# Refining a nanobody against a bacterial transcriptional repressor

The target was a bacterial transcriptional repressor: MKMMTTAQLSDYLKAKGVRPSAQRIAILRYLMENPVHPTVEKIHEALVHDMPSLSLTTVYNTLNCLVAADCGVTMLTPDSRNAHFDFIEHPHAHTYCRSCGAIMDMELGGALSGDDCRGGFHVERVDVCYRGLCSDCYAKLN

The starting nanobody, numbered sequentially like the target: DVQLQESGGGLVQAGGSLRLSCAASGSILAIFNIGWWRQAPGKEREFVARIMMGSLTDLADSVKGRFTISIDSAENTLALQMNRLKPEDTAVYYCFAYDRRDYWGQGTQVTVSS

Computed backbone of the complex, before any changes:
Amino acid sequence: MKMMTTAQLSDYLKAKGVRPSAQRIAILRYLMENPVHPTVEKIHEALVHDMPSLSLTTVYNTLNCLVAADCGVTMLTPDSRNAHFDFIEHPHAHTYCRSCGAIMDMELGGALSGDDCRGGFHVERVDVCYRGLCSDCYAKLN
Amino acid sequence: DVQLQESGGGLVQAGGSLRLSCAASGSILAIFNIGWWRQAPGKEREFVARIMMGSLTDLADSVKGRFTISIDSAENTLALQMNRLKPEDTAVYYCFAYDRRDYWGQGTQVTVSS
């Protein structure tokens, strides 16, 4: 992915109705550059060296803001206790292993569409996830 | 909901130019990913160009140097300027957006004659 400038990220956040800040831009940039499904703690650890006043609470609140404003960020919940975050450039699915918590990307073979919904439902968002066991964890059960 | 309406398709001789336009509902700068795909008869739909987050552009290798993608924020439209057109550019061109889900326009035919 090409790097976006601070000005480009700021202009995008403004277009989404989000007041830009150095911390919000840094968090968004980290997600764009690091597609590893990080937790709040991982993001904080990565940024706190360069931004010593950054708190875990600020990271969490910023991520929730970015999700709520549809800034390309989504929350992934492989379990009820550990939220992960992802920057979604294009539609794809996620697999969640319930045993080890691994999150993997899975490409979809076609466009996601809300046109298949019936009863006049107006689709605004489509998320696809598969929940189960990765091959390593499945092998351990057998 | 994002609604997309293409215009500007037509017939042109090889070496010629066309400008496609896509009107979007709502602010186009707020659309996360907007761009163009094309589909030739009997082929799968293929990527042409996109703008992500209002400013980050990407073009398919086959069109780099010939096509330019841009947003006109005053008109709230996406444009695809297609120069030095080749017969292999003949396709239906779809305006496409991704903003939490896919949105597609109806498509506009571009035909490049030799």
């Amino acid at each position: 992915m090409k790097m976006m400038t601070t000005a480009q990220l700021s202009d995008y956040l403004k277009a989404k109705g989000v007041r830009p800040s150095a911390q919000r831009i840094a968090i968004l940039r980290y997600l764009m550059e690091n597609p590893v499904h990080p937790t709040v703690e991982k993001i904080h650890e990565a940024l706190v060296h360069d931004m010593p006043s950054l708190s875990l609470t600020t990271v969490y609140n910023t991520l929730n803001c970015l999700v709520a404003a549809d800034c390309g960020v989504t929350m992934l919940t492989p379990d009820s206790r550990n939220a992960h975050f992802d920057f979604i450039e294009h539609p794809h699915a996620h697999t969640y292993c319930r045993s080890c918590g691994a999150i993997m990307d899975m490409e979809l073979g076609g466009a996601l569409s809300g046109d298949d919904c019936r009863g006049g439902f107006h689709v605004e968002r489509v998320d696809v996830c598969y929940r189960g066991l990765c091959s390593d964890c499945y092998a351990k059960l057998n | 909901d994002v609604q997309l309406q293409e215009s500007g398709g037509g017939l042109v001789q090889a070496g010629g130019s066309l400008r496609l336009s896509c009107a979007a509902s709502g602010s186009i700068l707020a659309i996360f990913n907007i761009g163009w795909w094309r589909q030739a008869p009997g082929k799968e739909r293929e990527f042409v160009a996109r703008i992500m987050m209002g400013s980050l552009t990407d073009l398919a290798d086959s069109v780099k140097g010939r096509f330019t993608i841009s947003i006109d924020s005053a008109e709230n439209t996406l444009a695809l300027q297609m120069n030095r057109l080749k017969p292999e550019d003949t396709a239906v061109y779809y305006c496409f957006a991704y903003d939490r889900r896919d949105y597609w326009g109806q498509g506009t035919q571009v035909t490049v004659s030799s």

All structures and binding effects described here were predicted by computation, and none were measured.

## 1. Methionine 53 to proline, tyrosine 98 to serine

The nanobody's Met53, in CDR2, nestled among the target's Met4, Tyr12, Met32 and Phe87. Tyr98, in CDR3, lay against the target's Ile88, His90 and Pro91.

Our model suggested that these replacements severely hindered recognition. No reliable binding pose emerged, perhaps because both shortened side chains that covered hydrophobic surface. The starting design remained the parent, the best so far.

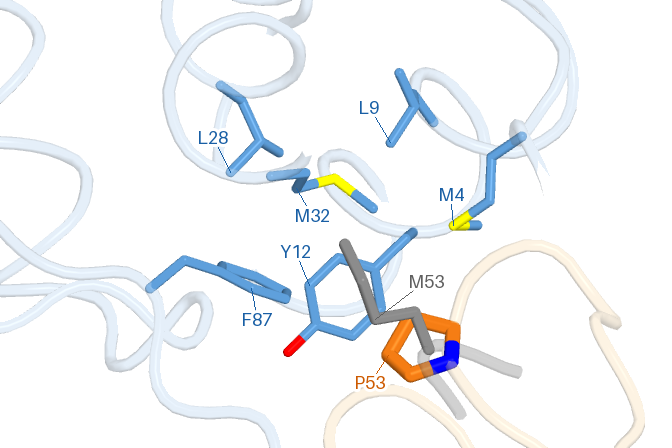
Methionine 53 to proline, overlaid on the parent's pose near target Met4, Tyr12, Met32 and Phe87, with the old side chain gray, the new one orange and target residues blue. In every panel, a dashed line is a polar contact in that particular model; a bond that most other predictions lack is treated as absent in the text.

## 2. Methionine 53 to tryptophan, arginine 100 to tyrosine

Met53 occupied that hydrophobic pocket, while Arg100 in CDR3 formed a salt bridge with target Asp70, touched Arg125 and shared a backbone hydrogen bond with Val126.

With both replacements, binding was likely to be far poorer, and the parent stayed. The complex could not be modelled reliably. Tryptophan may have been too bulky, and tyrosine could not form the salt bridge.

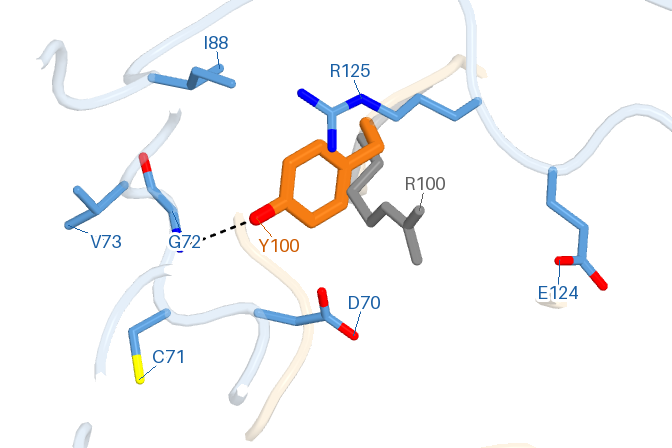
Arginine 100 to tyrosine, near target Asp70, Glu124 and Arg125.

## 3. Arginine 101 to lysine

Arg101 in CDR3 rested along the target's Gly114, Val123, Glu124 and Arg125, hydrogen bonding to the Val123 backbone.

The replacement was about neutral for predicted affinity and was not kept. Lysine preserved the Val123 bond and Glu124 contact, though the nanobody's Arg100 lost its bond to Val126. Another long, positive side chain apparently sufficed.

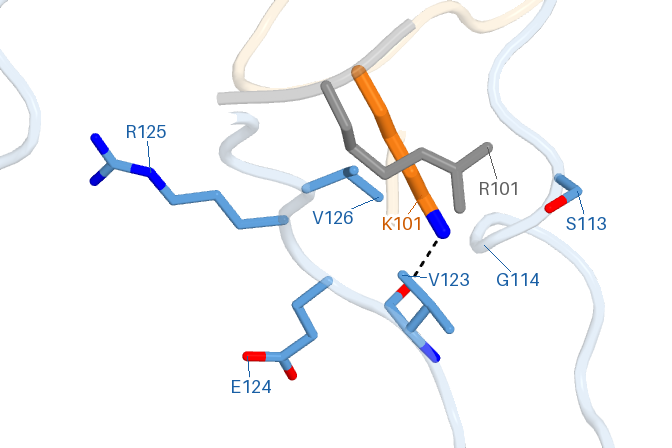
Arginine 101 to lysine, beside target Val123, Glu124 and Arg125.

## 4. Arginine 101 to asparagine

This replacement addressed the same arginine and its hold on target Val123 through Arg125.

Our model suggested that it hindered recognition, so arginine stayed. Asn101 only grazed Val123 and Glu124, and Arg100 again lost its Val126 bond. Since lysine had tolerated that loss, asparagine's shorter reach and lack of charge were likelier causes.

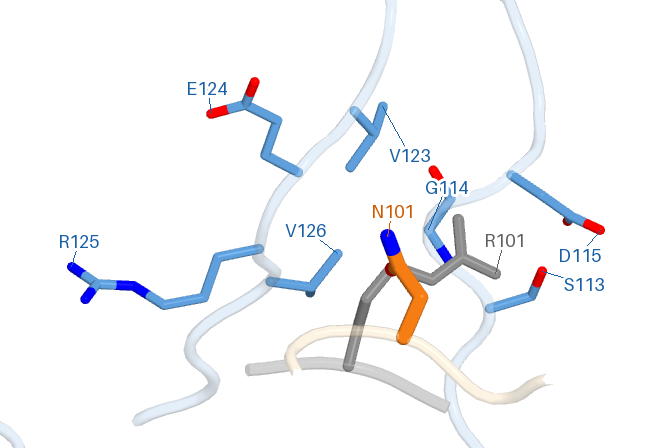
Arginine 101 to asparagine, beside target Val123 and Glu124.

## 5. Leucine 56 to phenylalanine

Leu56 in CDR2 leaned on Lys2 and Met4 at the target's N-terminus.

With phenylalanine, binding was likely to be comparable, and the parent was retained. The ring touched the same residues, suggesting room for extra bulk but little reward for it.

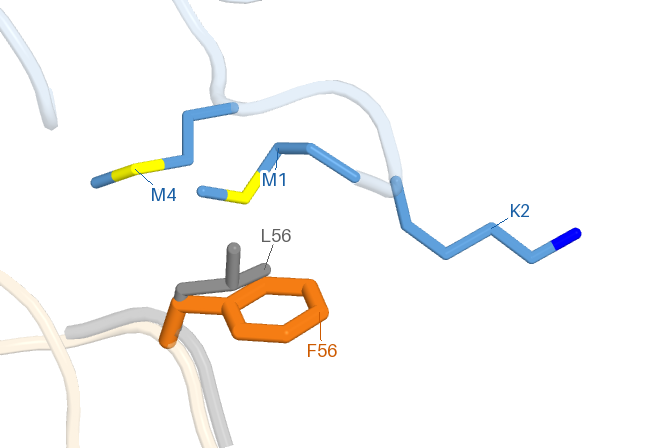
Leucine 56 to phenylalanine, against target Met1, Lys2 and Met4.

## 6. Tyrosine 98 to serine

Tyr98, whose ring covered target Ile88, His90 and Pro91, was now replaced alone.

The replacement reduced predicted affinity and was discarded. Serine made no lasting target contact, and the nanobody's Arg100 and Arg101 lost their hydrogen bonds to the Val126 and Val123 backbones. The ring probably helped position CDR3. The drop was smaller than in design 1, implying that Pro53 had added to that loss.

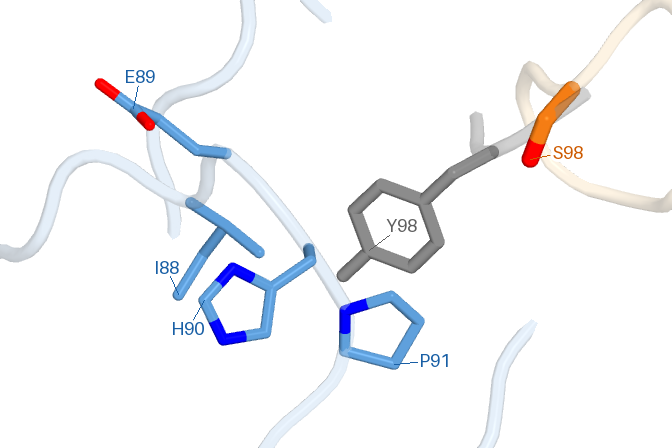
Tyrosine 98 to serine, facing target Ile88, His90 and Pro91.

## 7. Methionine 52 to leucine, aspartate 102 to glutamate

Met52 in CDR2 contacted target Met1, Phe87 and Glu89. Asp102 in CDR3 merely brushed target Pro91, Ala111 and Leu112.

Our model suggested that the pair enhanced recognition, and this design became the parent. Leu52 kept the Phe87 and Glu89 contacts, while Glu102 settled against Pro91, Ala111 and Leu112 and hydrogen bonded to the Leu112 backbone. Glutamate's extra reach was a plausible explanation, though neither replacement was tested alone.

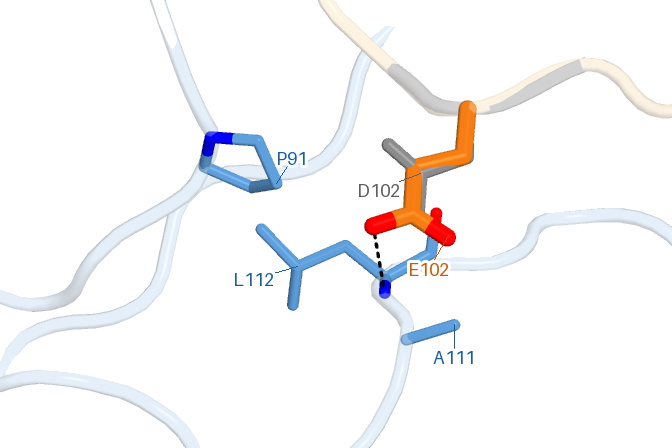
Aspartate 102 to glutamate, beside target Pro91, Ala111 and Leu112.

## 8. Phenylalanine 32 to tyrosine, arginine 101 to tyrosine

Phe32 in CDR1 sat against target Cys71, Gly72 and Phe87 through Glu89. In this parent, Arg101 had added a salt bridge to target Asp115 and a contact with Val126.

With both tyrosines, binding was likely to be far poorer, so neither was kept. The model found no dependable pose. A hydroxyl may have crowded position 32, or a neutral ring may have served poorly at 101.

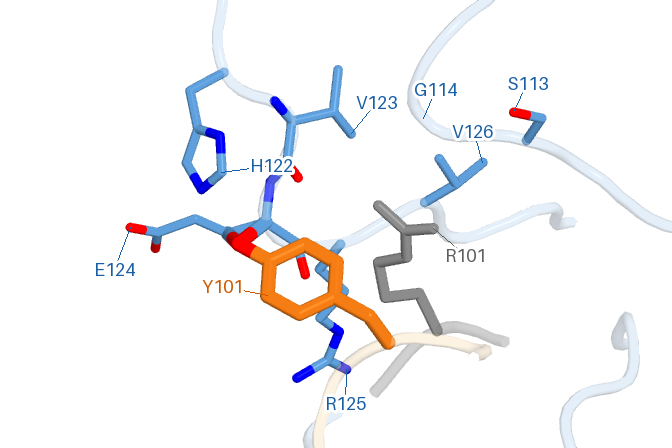
Arginine 101 to tyrosine, near target Gly114 and Val123 through Val126.

## 9. Arginine 101 to histidine

Arg101 spanned the target loop from Val123 to Val126 and paired with Asp115.

Histidine reduced predicted affinity and was dropped. It touched Glu124 and Arg125 and bonded to their backbones, but lost the Val123 bond and the salt bridge. Like asparagine, it was probably too short and lacked a dependable positive charge.

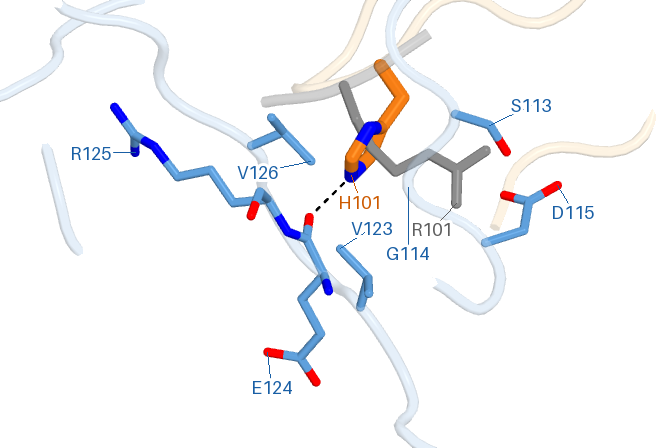
Arginine 101 to histidine, near target Asp115, Val123, Glu124 and Arg125.

## 10. Aspartate 99 to glutamate

Asp99 in CDR3 made only glancing contact with target Lys16, Asp70 and Glu124.

Our model suggested that glutamate enhanced recognition, making this the new parent. Glu99 formed a salt bridge with Lys16 and touched Asp70. One extra methylene apparently brought the charge within pairing distance, outweighing repulsion from Asp70.

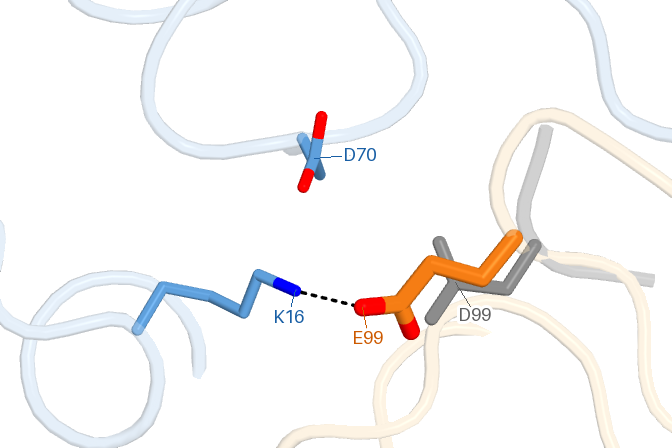
Aspartate 99 to glutamate, near target Lys16 and Asp70.

## 11. Leucine 52 to lysine, leucine 56 to tryptophan

Leu52 touched target Phe87 and Glu89, and Leu56 touched target Lys2 and Met4.

With these replacements, binding was likely to be poorer, and the parent stood. Both new residues contacted Met1, Trp56 kept Met4, and Lys52 bonded to the Glu89 backbone. However, the nanobody's Arg50 lost its salt bridge to Glu89, and Asn33 its hydrogen bond there. Lysine may have disrupted that network, though tryptophan could have contributed.

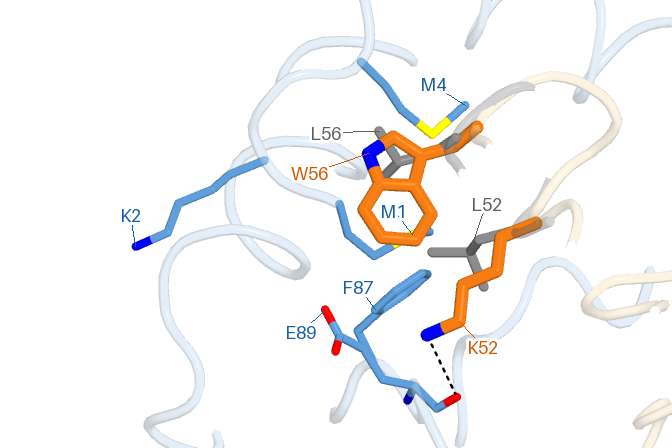
Leucine 52 to lysine and leucine 56 to tryptophan, near target Met1, Met4, Phe87 and Glu89.

## 12. Leucine 56 to tyrosine, tyrosine 103 to phenylalanine

Leu56 rested on target Lys2 and Met4, while Tyr103 in CDR3 skimmed target Val123 and Glu124.

The pair was roughly neutral for predicted affinity and was not adopted. Tyr56 kept leucine's partners, and Phe103 made no persistent contact. Both positions seemed peripheral.

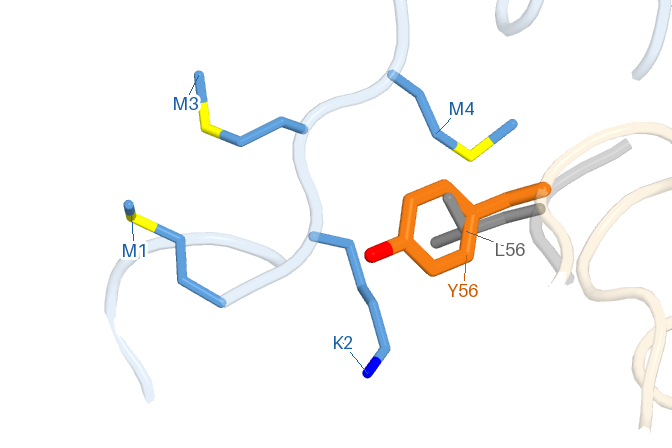
Leucine 56 to tyrosine, against target Lys2 and Met4.

## 13. Arginine 50 to threonine, methionine 53 to tyrosine

Arg50 in CDR2 formed the salt bridge with target Glu89, and Met53 filled the pocket by target Tyr12 and Phe87.

Our model suggested that these replacements greatly hindered recognition, leaving the parent in place. No trustworthy pose was found. The missing charge, a rigid ring in the pocket, or both could have been responsible.

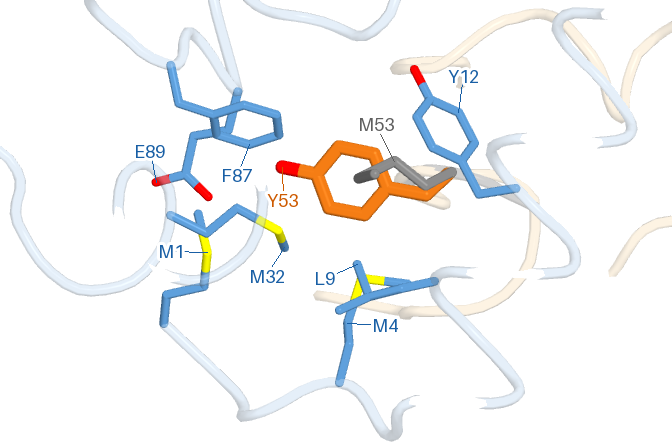
Methionine 53 to tyrosine, among target Met4, Tyr12, Met32 and Phe87.

## 14. Leucine 29 to isoleucine, asparagine 33 to phenylalanine

In CDR1, Leu29 lightly touched target Tyr12 and Ala15, and Asn33 hydrogen bonded to the backbone of target Glu89.

With both replaced, binding was likely to be similar, and the parent was kept. Ile29 met Ala15, and Phe33 lay on His90 and Pro91. The nanobody's Arg50 took over bonding to the Glu89 backbone while other Glu89 contacts faded, so gains and losses may have cancelled.

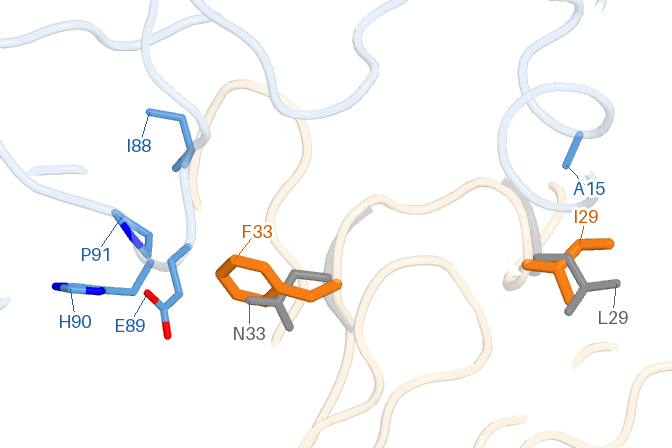
Leucine 29 to isoleucine and asparagine 33 to phenylalanine, near target Ala15, Glu89, His90 and Pro91.

## 15. Phenylalanine 32 to isoleucine

Phe32 lay between the target's Cys71 and Gly72 and its Phe87 through Glu89.

The replacement enhanced predicted affinity and entered the parent. Ile32 touched only Phe87 and Glu89, and the nanobody's Asn33 gained another hydrogen bond to Glu89, while Arg101 lost its Asp115 salt bridge. A smaller side chain may have seated CDR1 better, but the contacts did not fully explain the gain.

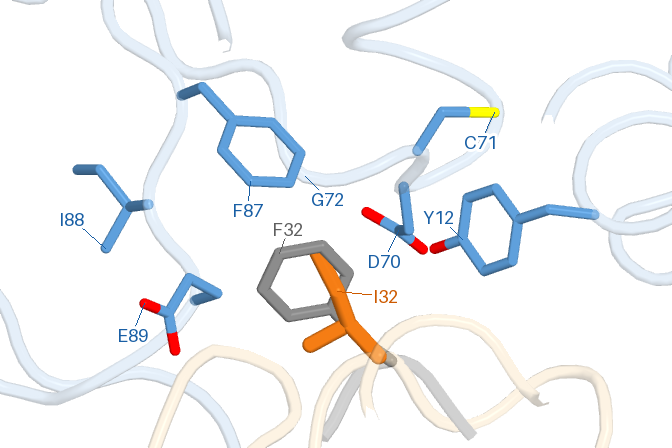
Phenylalanine 32 to isoleucine, near target Cys71, Gly72, Phe87 and Glu89.

## 16. Serine 55 to glutamine, glutamate 102 to glutamine

Ser55 in CDR2 touched target Gln8, and Glu102 now rested on target Pro91 and Ala111.

Our model suggested that the pair had little effect on recognition, and it was not retained. Gln55 reached Met4 as well as Gln8, and Gln102 bonded to the Leu112 backbone. This hinted that length mattered more than charge at 102.

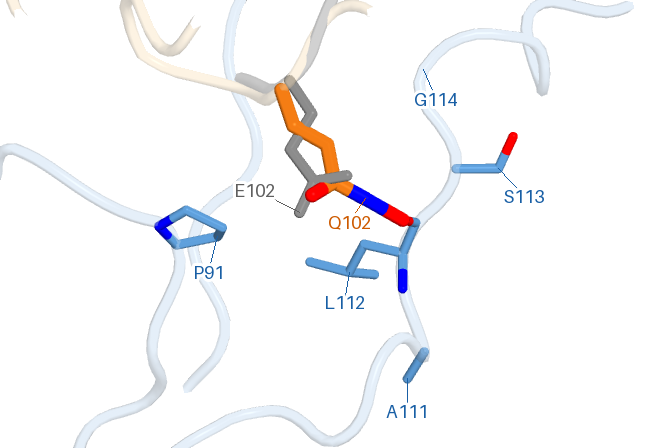
Glutamate 102 to glutamine, beside target Pro91, Ala111 and Leu112.

## 17. Methionine 53 to histidine

Met53 still lay among target Met4, Tyr12, Met32 and Phe87.

With histidine, binding was likely to be far poorer, and methionine stayed. This replacement alone left the model without a reliable pose. A rigid, polar ring probably suited the hydrophobic pocket badly, consistent with the large predicted losses whenever another ring occupied this position.

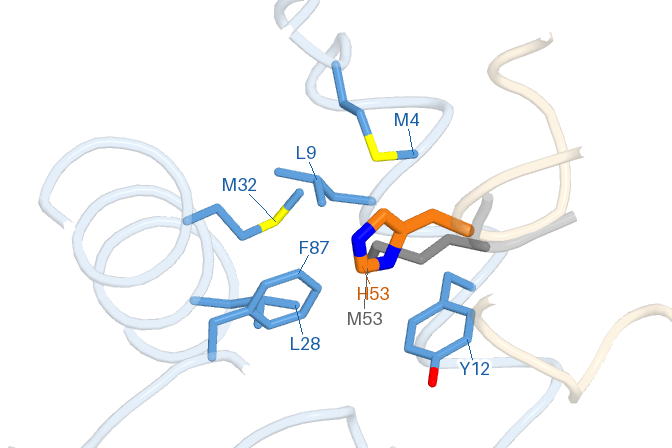
Methionine 53 to histidine, overlaid on the parent's pose among target Met4, Tyr12, Met32 and Phe87.

## What the target wants from a binder

Design 15 was the best overall, with a confidently modelled interface and far better predicted binding than the start. It carried phenylalanine 32 to isoleucine, methionine 52 to leucine, aspartate 99 to glutamate and aspartate 102 to glutamate.

Its sequence: DVQLQESGGGLVQAGGSLRLSCAASGSILAIINIGWWRQAPGKEREFVARILMGSLTDLADSVKGRFTISIDSAENTLALQMNRLKPEDTAVYYCFAYERREYWGQGTQVTVSS

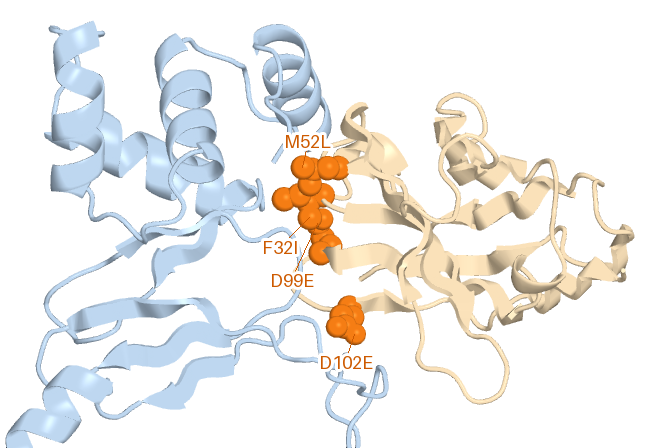
The final complex, with the target pale blue, the nanobody pale orange and the replaced side chains as orange spheres.

The predictions favor flexible, hydrophobic methionine at nanobody position 53, in the target's Tyr12 and Phe87 pocket, and tyrosine at 98, over Ile88, His90 and Pro91. Around target Glu89, they favor compact, hydrophobic Ile32 and Leu52, with Arg50 supplying a salt bridge and Asn33 hydrogen bonds.

In CDR3, they reward reach: Glu99 to target Lys16, Arg100 to Asp70, arginine or lysine at 101 to the Val123 backbone, and probably glutamate or glutamine at 102. The evidence for 50, 52, 100 and 102 came only from paired replacements. Position 56 appeared tolerant of phenylalanine and tyrosine.

The predictions argue against rings at 53, a small residue at 98, shorter neutral residues at 101, and changes that break the salt bridge to target Glu89.